Client: My target is a lipocalin-like domain-containing protein from Cytophagia. The site mixes exposed hydrophobic side chains with charged ones, many of them acidic. How does a minibinder cover the former while accommodating the latter?

Target sequence: MKTLQNYAYLLVMVLFLVNCKTASEPDPTPVNAPKPQLIAGTLNKSWLVTSIKLDGVEVINQTKPCAKDDLLVFSADKTYERNEGATKCQTKDAQVYEKGTWELATNDTELILNKTARFKLLEITGSTLRYSVVSVFGETRELTLQAQSN

Starting binder: DEMRRVMDEALKNPEFKRLTLKSIEEGDEDAFDEAYKMYLRAAGMDPNFTTEEQEEKYRRFARRYYLENLAQ

Co-folded model of the target and the binder:
């Protein structure tokens, strides 16, 4: 009778694998997915900075090359981290160089980091995150990030 | 204005103050790099995404601030 029970486990495992219809077409992004889920996914979601505009002028190529593979990772538990990705700017730098909390505010129009840093949320889709802030230097800083596979 | 507000708040951290003084008074570039990252974090910015122009603006500001507020 253990053999029949083993087949039942295998059938359940196969059904779970088959029901994850991920072969040739990605699952559709829900049109009405809540913004927290778009930002953090169901567990966590990694974001790569692809554009930095200061007062409308693209400057990402003026940052250090080692920073261009850094990741911003939002977690569904409302924590986030920044990590160095594949390259560190200095060998002594920690791989994870910032941790904190995140939340949305003002009817999901603002992103708040560490309860103090407030950003205007300009765009959030399954693949694009864009937000802005007036920097400490007095510039309007607009970041665009693209979702990374995870 | 905002640069001064962030500096006043960041200087409440003794390690930031130590590194800032070491950077300016000793010309210690490693102390500068660490202090600048701490300043950017205090400002809510990603310490790794900064431009050379922003760094130069900070250097001028920090030297002026030091002469006005921290020097003997």
């Amino acid at each position: 009778m253990k053999t029949l029970q083993n087949y039942a486990y295998l059938l359940v495992m196969v059904l779970f694998l088959v029901n994850c219809k991920t072969a040739s077409e990605p699952d559709p992004t829900p049109v009405n997915a809540p913004k927290p889920q778009l930002i953090a996914g169901t567990l966590n979601k990694s974001w790569l900075v692809t554009s930095i505009k200061l007062d409308g002028v693209e400057v990402i190529n003026q940052t250090k090359p080692c920073a261009k593979d850094d990741l911003l990772v939002f977690s569904a538990d409302k924590t986030y981290e920044r990590n160095e990705g594949a390259t560190k700017c200095q060998t002594k730098d920690a791989q994870v160089y910032e941790k904190g909390t995140w939340e949305l505010a003002t009817n999901d129009t603002e992103l708040i980091l560490n309860k103090t840093a407030r950003f205007k949320l300009l765009e959030i889709t399954g693949s694009t995150l864009r937000y802005s802030v007036v920097s400490v230097f007095g510039e309007t800083r607009e970041l665009t990030l693209q979702a990374q596979s995870n | 204005d905002e640069m001064r507000r962030v500096m006043d708040e960041a200087l409440k951290n003794p390690e930031f103050k130590r590194l800032t003084l070491k950077s300016i008074e000793e010309g210690d570039e490693d102390a500068f790099d660490e202090a600048y990252k701490m300043y950017l974090r205090a400002a809510g910015m990603d310490p790794n995404f900064t431009t050379e122009e922003q760094e130069e603006k900070y250097r001028r500001f920090a030297r002026r601030y030091y002469l006005e507020n921290l020097a003997q």

Consultant: Burying hydrocarbon is generally favorable, but burying a charge without a partner is costly, so each substitution has to suit its surroundings. All structures and binding effects here, however plausible, are computed rather than measured.

Client: In the first trial, binder Met3 rests against target Val136 and Phe137, and binder Ala43 against Val136. Does M3H with A43L make the binder stickier?

Consultant: No, it is predicted to be far less sticky, and the starting design stays. The variant has no reliable pose. A more polar residue at 3 or crowding at 43 could be responsible.

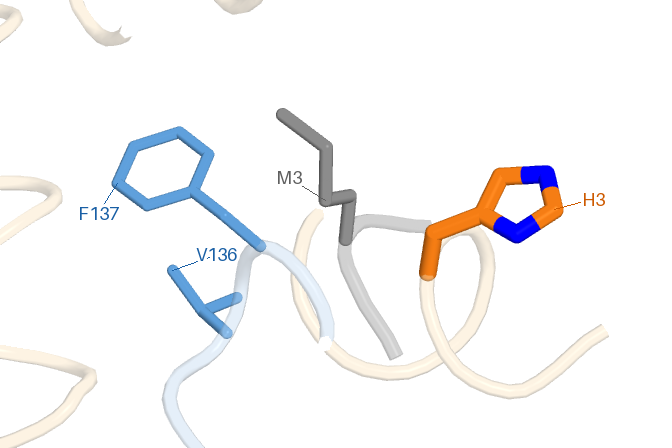
M3H near target Val136 and Phe137, with the variant laid onto the earlier pose, the old side chain gray, the new one orange and target residues blue. These views use one predicted model apiece and draw its polar contacts as dashes; the text counts only contacts that most of the models share.

Client: In the binder's loop, Asn48 hydrogen-bonds to target Asp70 and Glu84 and touches Tyr97, while Thr51 meets target Val59 and Gln62. Tell me whether N48H with T51I affects binding.

Consultant: It seems to: predicted binding improves, making this the best design so far. His48 keeps the Glu84 bond, loses the Asp70 bond and lies against target Asp93 and Tyr97. Ile51 also reaches target Ile52, plausibly burying more hydrophobic surface, though this trial cannot divide the credit.

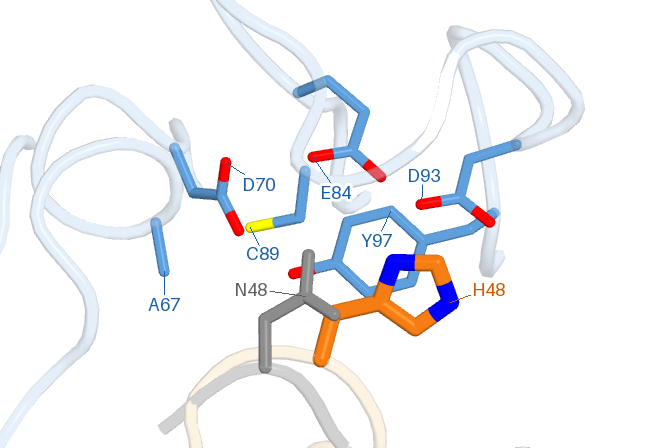
N48H with target Asp70, Glu84, Asp93 and Tyr97.

Client: Thr20, in the binder's second helix, has no lasting target contact. Summarise the binding consequence of T20Y.

Consultant: Reduced binding is predicted, so Thr20 stays. Tyrosine makes no lasting contact either, yet the salt bridge from binder Lys37 to target Asp93 disappears. Any effect is presumably indirect.

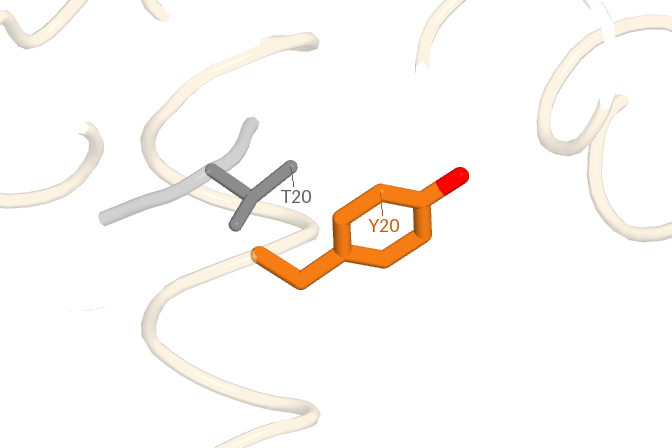
T20Y, with no target residue close enough to draw.

Client: Binder Tyr36 leans on target Phe137. Binder Glu53 hydrogen-bonds to target Gln62, touches Leu54 and sits near the like-charged Glu139. Does Y36W with E53T make the binder stickier?

Consultant: No, less sticky in the prediction, and both are dropped. Thr53 keeps the Gln62 bonds but leaves target Leu54. Trp36 still meets Phe137, but binder Tyr39 and Leu40 lose their contacts, so the larger ring may disrupt neighboring packing.

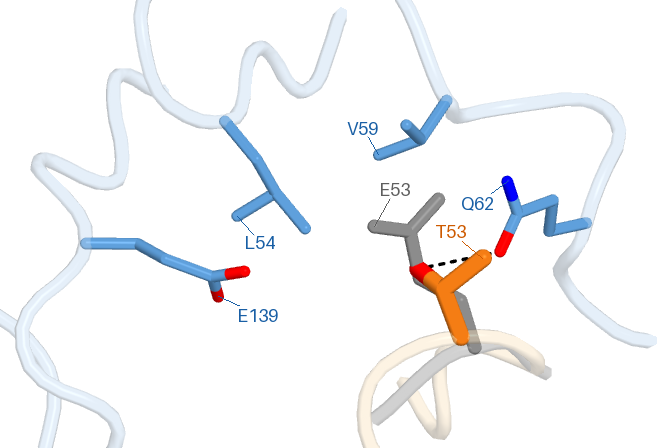
E53T with target Leu54, Val59, Gln62 and Glu139.

Client: Binder Phe49 lies against target Val49, Ile52, Thr63, Ala67 and Lys68, with a backbone hydrogen bond to Arg141. Tell me whether F49V affects binding.

Consultant: It doesn't appear to in the prediction, so Phe49 remains. Valine only grazes target Ile52, Thr63 and Arg141, while binder Ile51 shifts from target Ile52 to Leu54. The large ring seems dispensable.

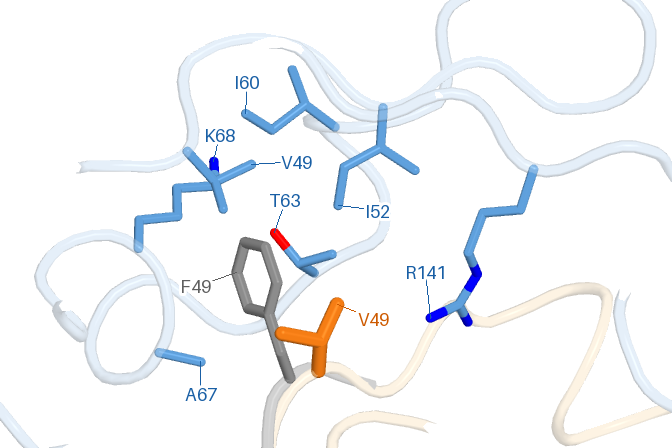
F49V with target Val49, Ile52, Thr63, Ala67 and Arg141.

Client: Binder Lys37 forms a salt bridge with target Asp93. Summarise the binding consequence of K37R.

Consultant: Enhanced binding is predicted, and this becomes the best design so far. Arginine makes the same bridge. Its flat guanidinium group may pair better with the carboxylate, although the contacts alone don't show why it helps.

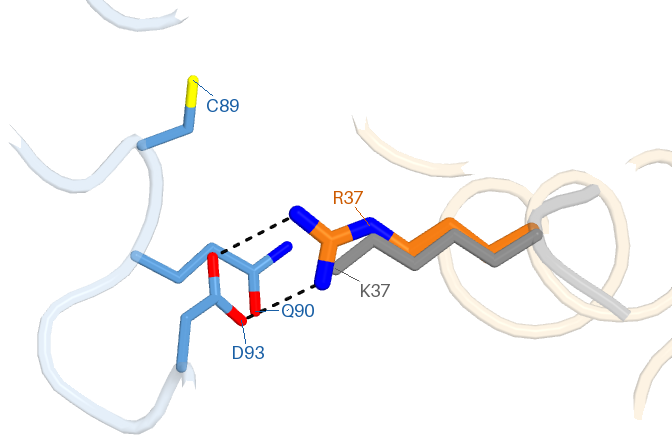
K37R with target Cys89, Gln90 and Asp93.

Client: Binder Asp33 now has no stable contact, Phe49 sits among target Val49, Ile52, Ile60, Thr63 and Ala67, and binder Glu52 pairs backbones with target Gln62. Do D33T, F49L and E52D together make the binder stickier?

Consultant: Yes, stickier by prediction, and all three enter the best design so far. Thr33 brushes target Gln90. Leu49 touches target Ile52 and Thr63, with a backbone bond to Arg141, and Asp52 adds a hydrogen bond with Gln62. The loop may sit better, but no single substitution can be credited.

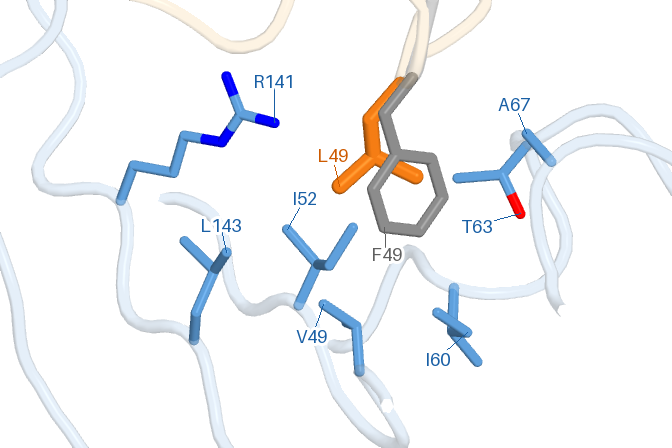
F49L with target Ile52, Ile60, Thr63, Ala67 and Arg141.

Client: Binder Arg37 bridges to target Asp93, and binder Gln54 hydrogen-bonds to target Glu139 while touching Leu54 and Phe137. Tell me whether R37D with Q54L affects binding.

Consultant: It seems to: predicted binding weakens, and neither is kept. Asp37 loses the bridge, as expected of an acid facing an acid. The binder's new leucine keeps the packing but cannot hydrogen-bond to Glu139. Either loss could matter.

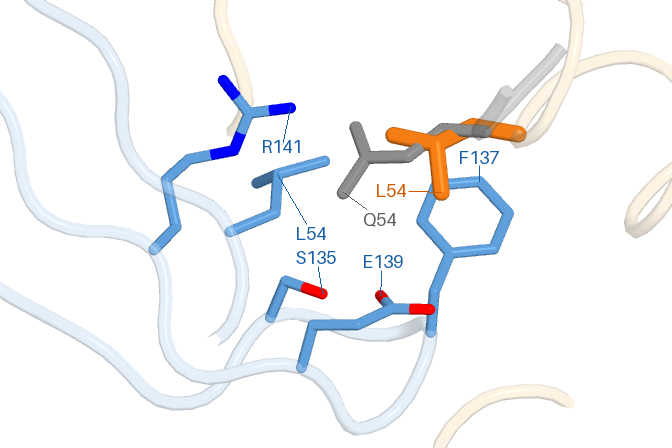
Q54L with target Leu54, Phe137, Glu139 and Arg141.

Client: Binder Ile51 nestles against target Ile52, Leu54, Val59 and Gln62. Summarise the binding consequence of reverting it with I51T.

Consultant: Greatly reduced binding is predicted, so Ile51 stays. Threonine retains Val59 and Gln62 but loses target Ile52 and Leu54. Being smaller and polar, it probably covers this hydrophobic patch poorly. This isolates position 51 and suggests that T51I contributed to the earlier gain.

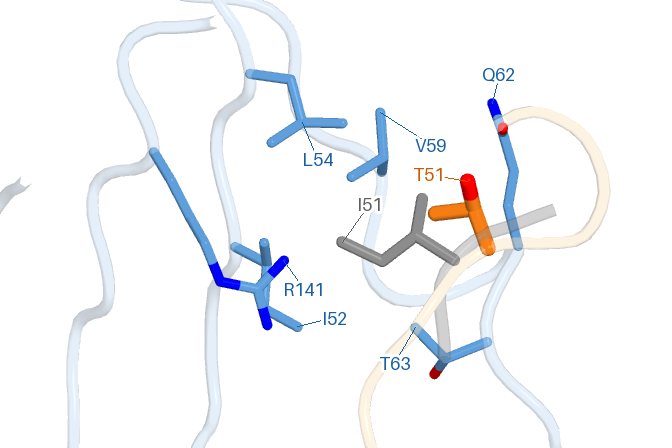
I51T with target Ile52, Leu54, Val59 and Gln62.

Client: Binder Ala43 touches target Val136, and Glu53 touches target Leu54 and hydrogen-bonds to Gln62. Does A43L with E53M make the binder stickier?

Consultant: No, far less sticky in the prediction, and both are discarded. Met53 keeps its packing and backbone bond but loses the side-chain bond to Gln62. Leu43 still touches Val136, while binder Tyr36, Tyr39 and Leu40 lose their hold on Val136 and Phe137. Both A43L variants fare badly, suggesting crowding, though neither isolates it.

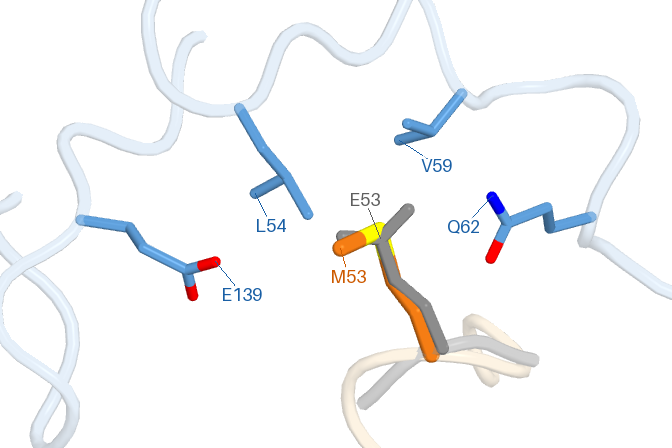
E53M with target Leu54, Val59, Gln62 and Glu139.

Client: Binder Glu53 has those same contacts, and lies near target Glu139. Tell me whether E53S alone affects binding.

Consultant: It doesn't appear to: predicted binding is similar, and Glu53 remains. Serine preserves the Gln62 hydrogen bonds. Lost packing may be offset by relief of the repulsion with Glu139.

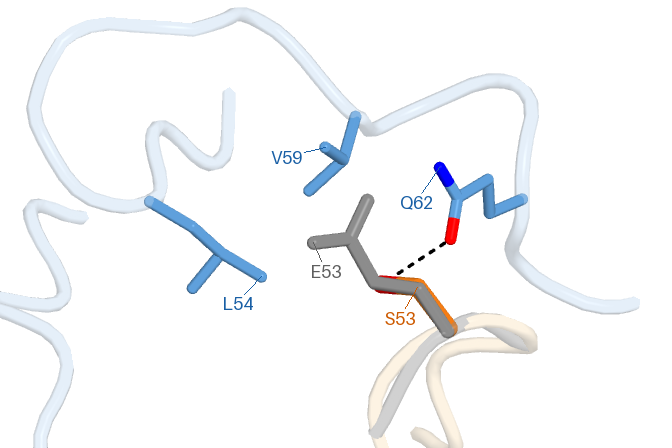
E53S with target Leu54, Val59 and Gln62.

Client: Binder Gln54 touches target Leu54 and Phe137 and bonds to Glu139. Summarise the binding consequence of Q54N.

Consultant: Reduced binding is predicted, so glutamine stays. Asparagine keeps Phe137 and the Glu139 bond but misses target Leu54, and binder Asp52 loses its backbone pairing with Gln62. Length seems to matter as well as the amide.

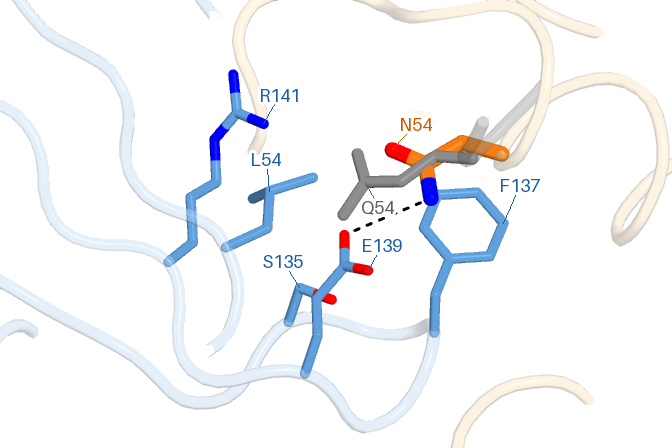
Q54N with target Leu54, Phe137, Glu139 and Arg141.

Client: Binder Glu2 touches target Val136, Ile51 covers the patch around target Ile52 and Leu54, and Asp52 bonds to target Gln62. Do E2R, I51T and D52E make the binder stickier?

Consultant: No, they are predicted to make it less sticky, and none is kept. Arg2 still touches Val136, Thr51 gives up target Ile52 and Leu54, and Glu52 only skims Gln62. I51T could account for the decline, though the contacts don't explain why it is milder than with I51T alone.

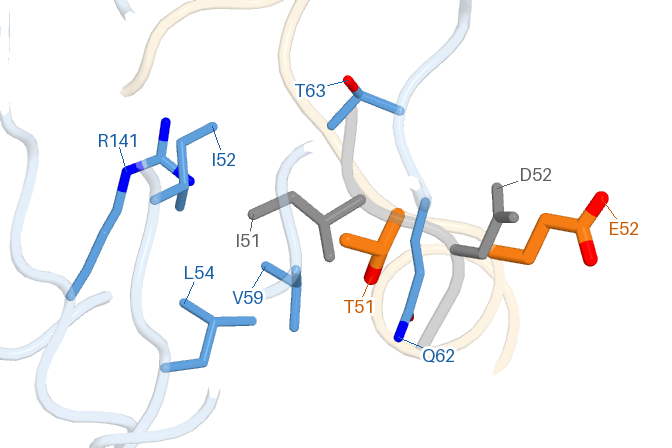
I51T and D52E with target Ile52, Leu54, Val59 and Gln62.

Client: Binder Val6 rests on target Val136, and Ile51 on that same hydrophobic patch. Tell me whether V6S with I51T affects binding.

Consultant: It seems to: predicted binding weakens sharply, so both are dropped. Ser6 hardly reaches Val136, and Thr51 again loses target Ile52 and Leu54. Since I51T alone is so costly, the effect of V6S is unclear.

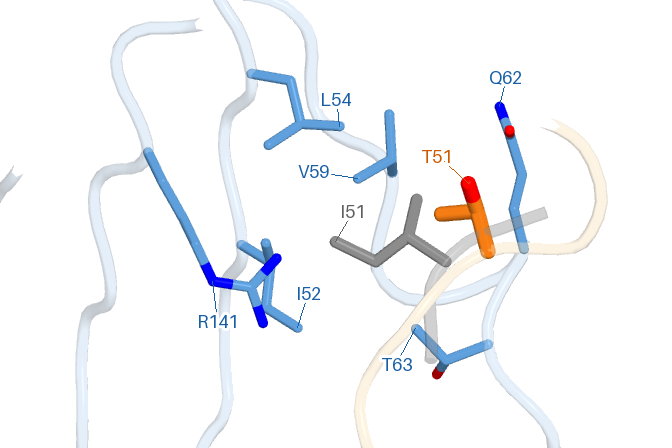
I51T with target Ile52, Leu54, Val59 and Gln62.

Client: Binder Tyr39 contacts target Val136, and binder Pro47 contacts target Tyr97. Summarise the binding consequence of Y39L with P47K.

Consultant: Greatly reduced binding is predicted, and neither carries forward. Lys47 still meets Tyr97, but Leu39 leaves the target, and binder Tyr36, Leu40 and Ala43 lose their contacts too. Removing the ring may unsettle that helix face, or removing proline may loosen the loop.

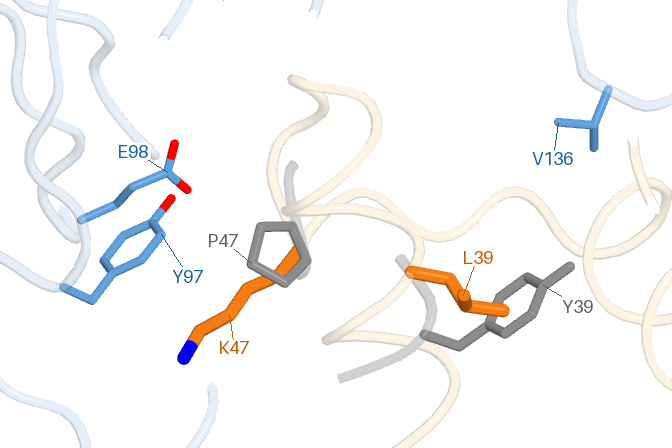
P47K and Y39L with target Tyr97, Glu98 and Val136.

Client: Binder Glu2 touches target Val136, Arg37 pairs with target Asp93, and Gln54 meets target Leu54, Phe137 and Glu139. Do E2Q, R37A and Q54M make the binder stickier?

Consultant: No, far less sticky by prediction, and all are set aside. Gln2 keeps its contact, but Ala37 cannot form the salt bridge, and Met54 retains only Phe137. The lost polar pairings are plausible causes, with their shares unknown.

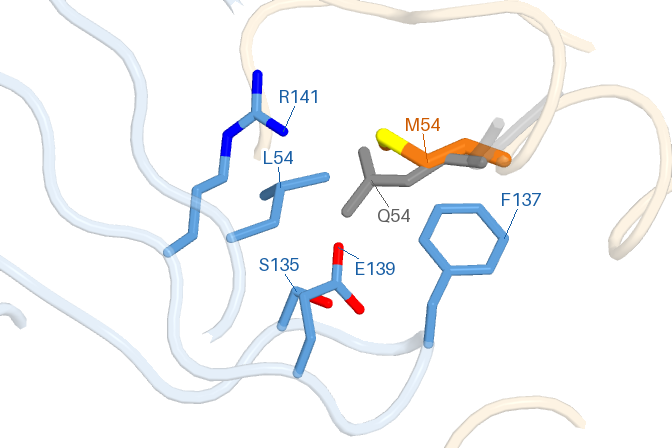
Q54M with target Leu54, Phe137, Glu139 and Arg141.

Client: Binder Tyr36 lies against target Phe137. Tell me whether Y36F affects binding.

Consultant: It seems to: predicted binding weakens, so tyrosine stays. Phenylalanine still meets Phe137, and the contacts don't reveal what the missing hydroxyl contributes.

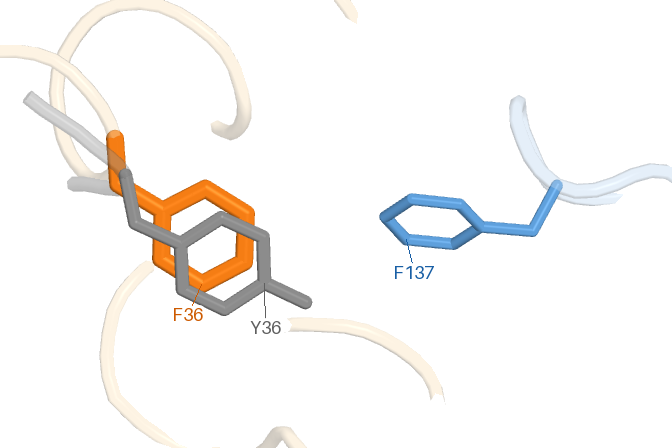
Y36F with target Phe137.

Client: Binder His48 bonds to target Glu84 and touches Asp93 and Tyr97, while Ile51 covers target Ile52, Leu54, Val59 and Gln62. Summarise the binding consequence of H48D with I51T.

Consultant: Greatly reduced binding is predicted, and neither is kept. Asp48 loses the Glu84 bond and puts negative charge near target Asp70, Glu84 and Asp93. Repulsion is likely, but Thr51 again loses hydrophobic contacts and could explain the drop by itself.

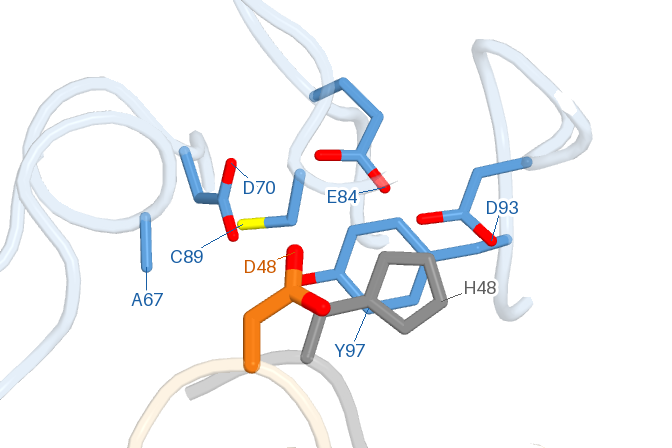
H48D with target Asp70, Glu84, Asp93 and Tyr97.

Client: Binder Met3 touches target Val136 and Phe137, and binder Leu40 touches Phe137. Does M3F with L40S make the binder stickier?

Consultant: No, less sticky in the prediction, so both are dropped. Phe3 keeps those contacts, but Ser40 makes none that last, and binder Tyr36 and Met45 also leave Phe137. Poorer cover of that ring may be the reason, with either substitution contributing.

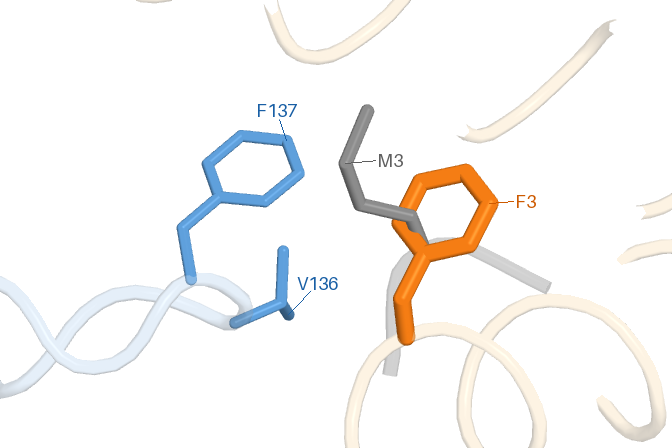
M3F with target Val136 and Phe137.

Client: Which design is best overall?

Consultant: The one carrying D33T, K37R, N48H, F49L, T51I and E52D. It is predicted to bind far better than the start, with a confidently modelled interface.

Final binder: DEMRRVMDEALKNPEFKRLTLKSIEEGDEDAFTEAYRMYLRAAGMDPHLTIDEQEEKYRRFARRYYLENLAQ

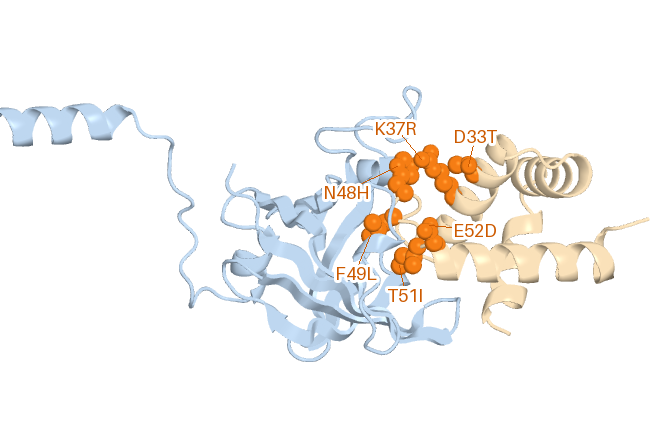
The whole final complex, with the target pale blue, the binder pale orange and side chains that differ from the start as orange spheres.

Client: So what does this target want from a binder?

Consultant: The predictions favor hydrophobic cover in two places. Target Ile52, Leu54 and Val59 suit isoleucine at binder position 51, with leucine nearby at 49, where a large ring seems unnecessary. Target Val136 and Phe137 suit the cluster of binder Met3, Val6, Tyr36, Tyr39, Leu40 and a small Ala43, although of these only Tyr36 is varied alone.

Around those patches, the predictions favor matched polar partners: binder Arg37 for target Asp93, Asp46 for target Arg82, a hydrogen-bonding His48 for target Glu84, and Gln54 for target Glu139, long enough to reach target Leu54 too. Binder positions 52 and 53 hydrogen-bond to target Gln62, and serine serves about as well as glutamate at 53.

They most clearly disfavor threonine at 51, followed by asparagine at 54, phenylalanine at 36 and tyrosine at 20. Judging only from combined substitutions, they also argue against bulk at 43, acids at 37 or 48, and thinning the cover over Val136 and Phe137.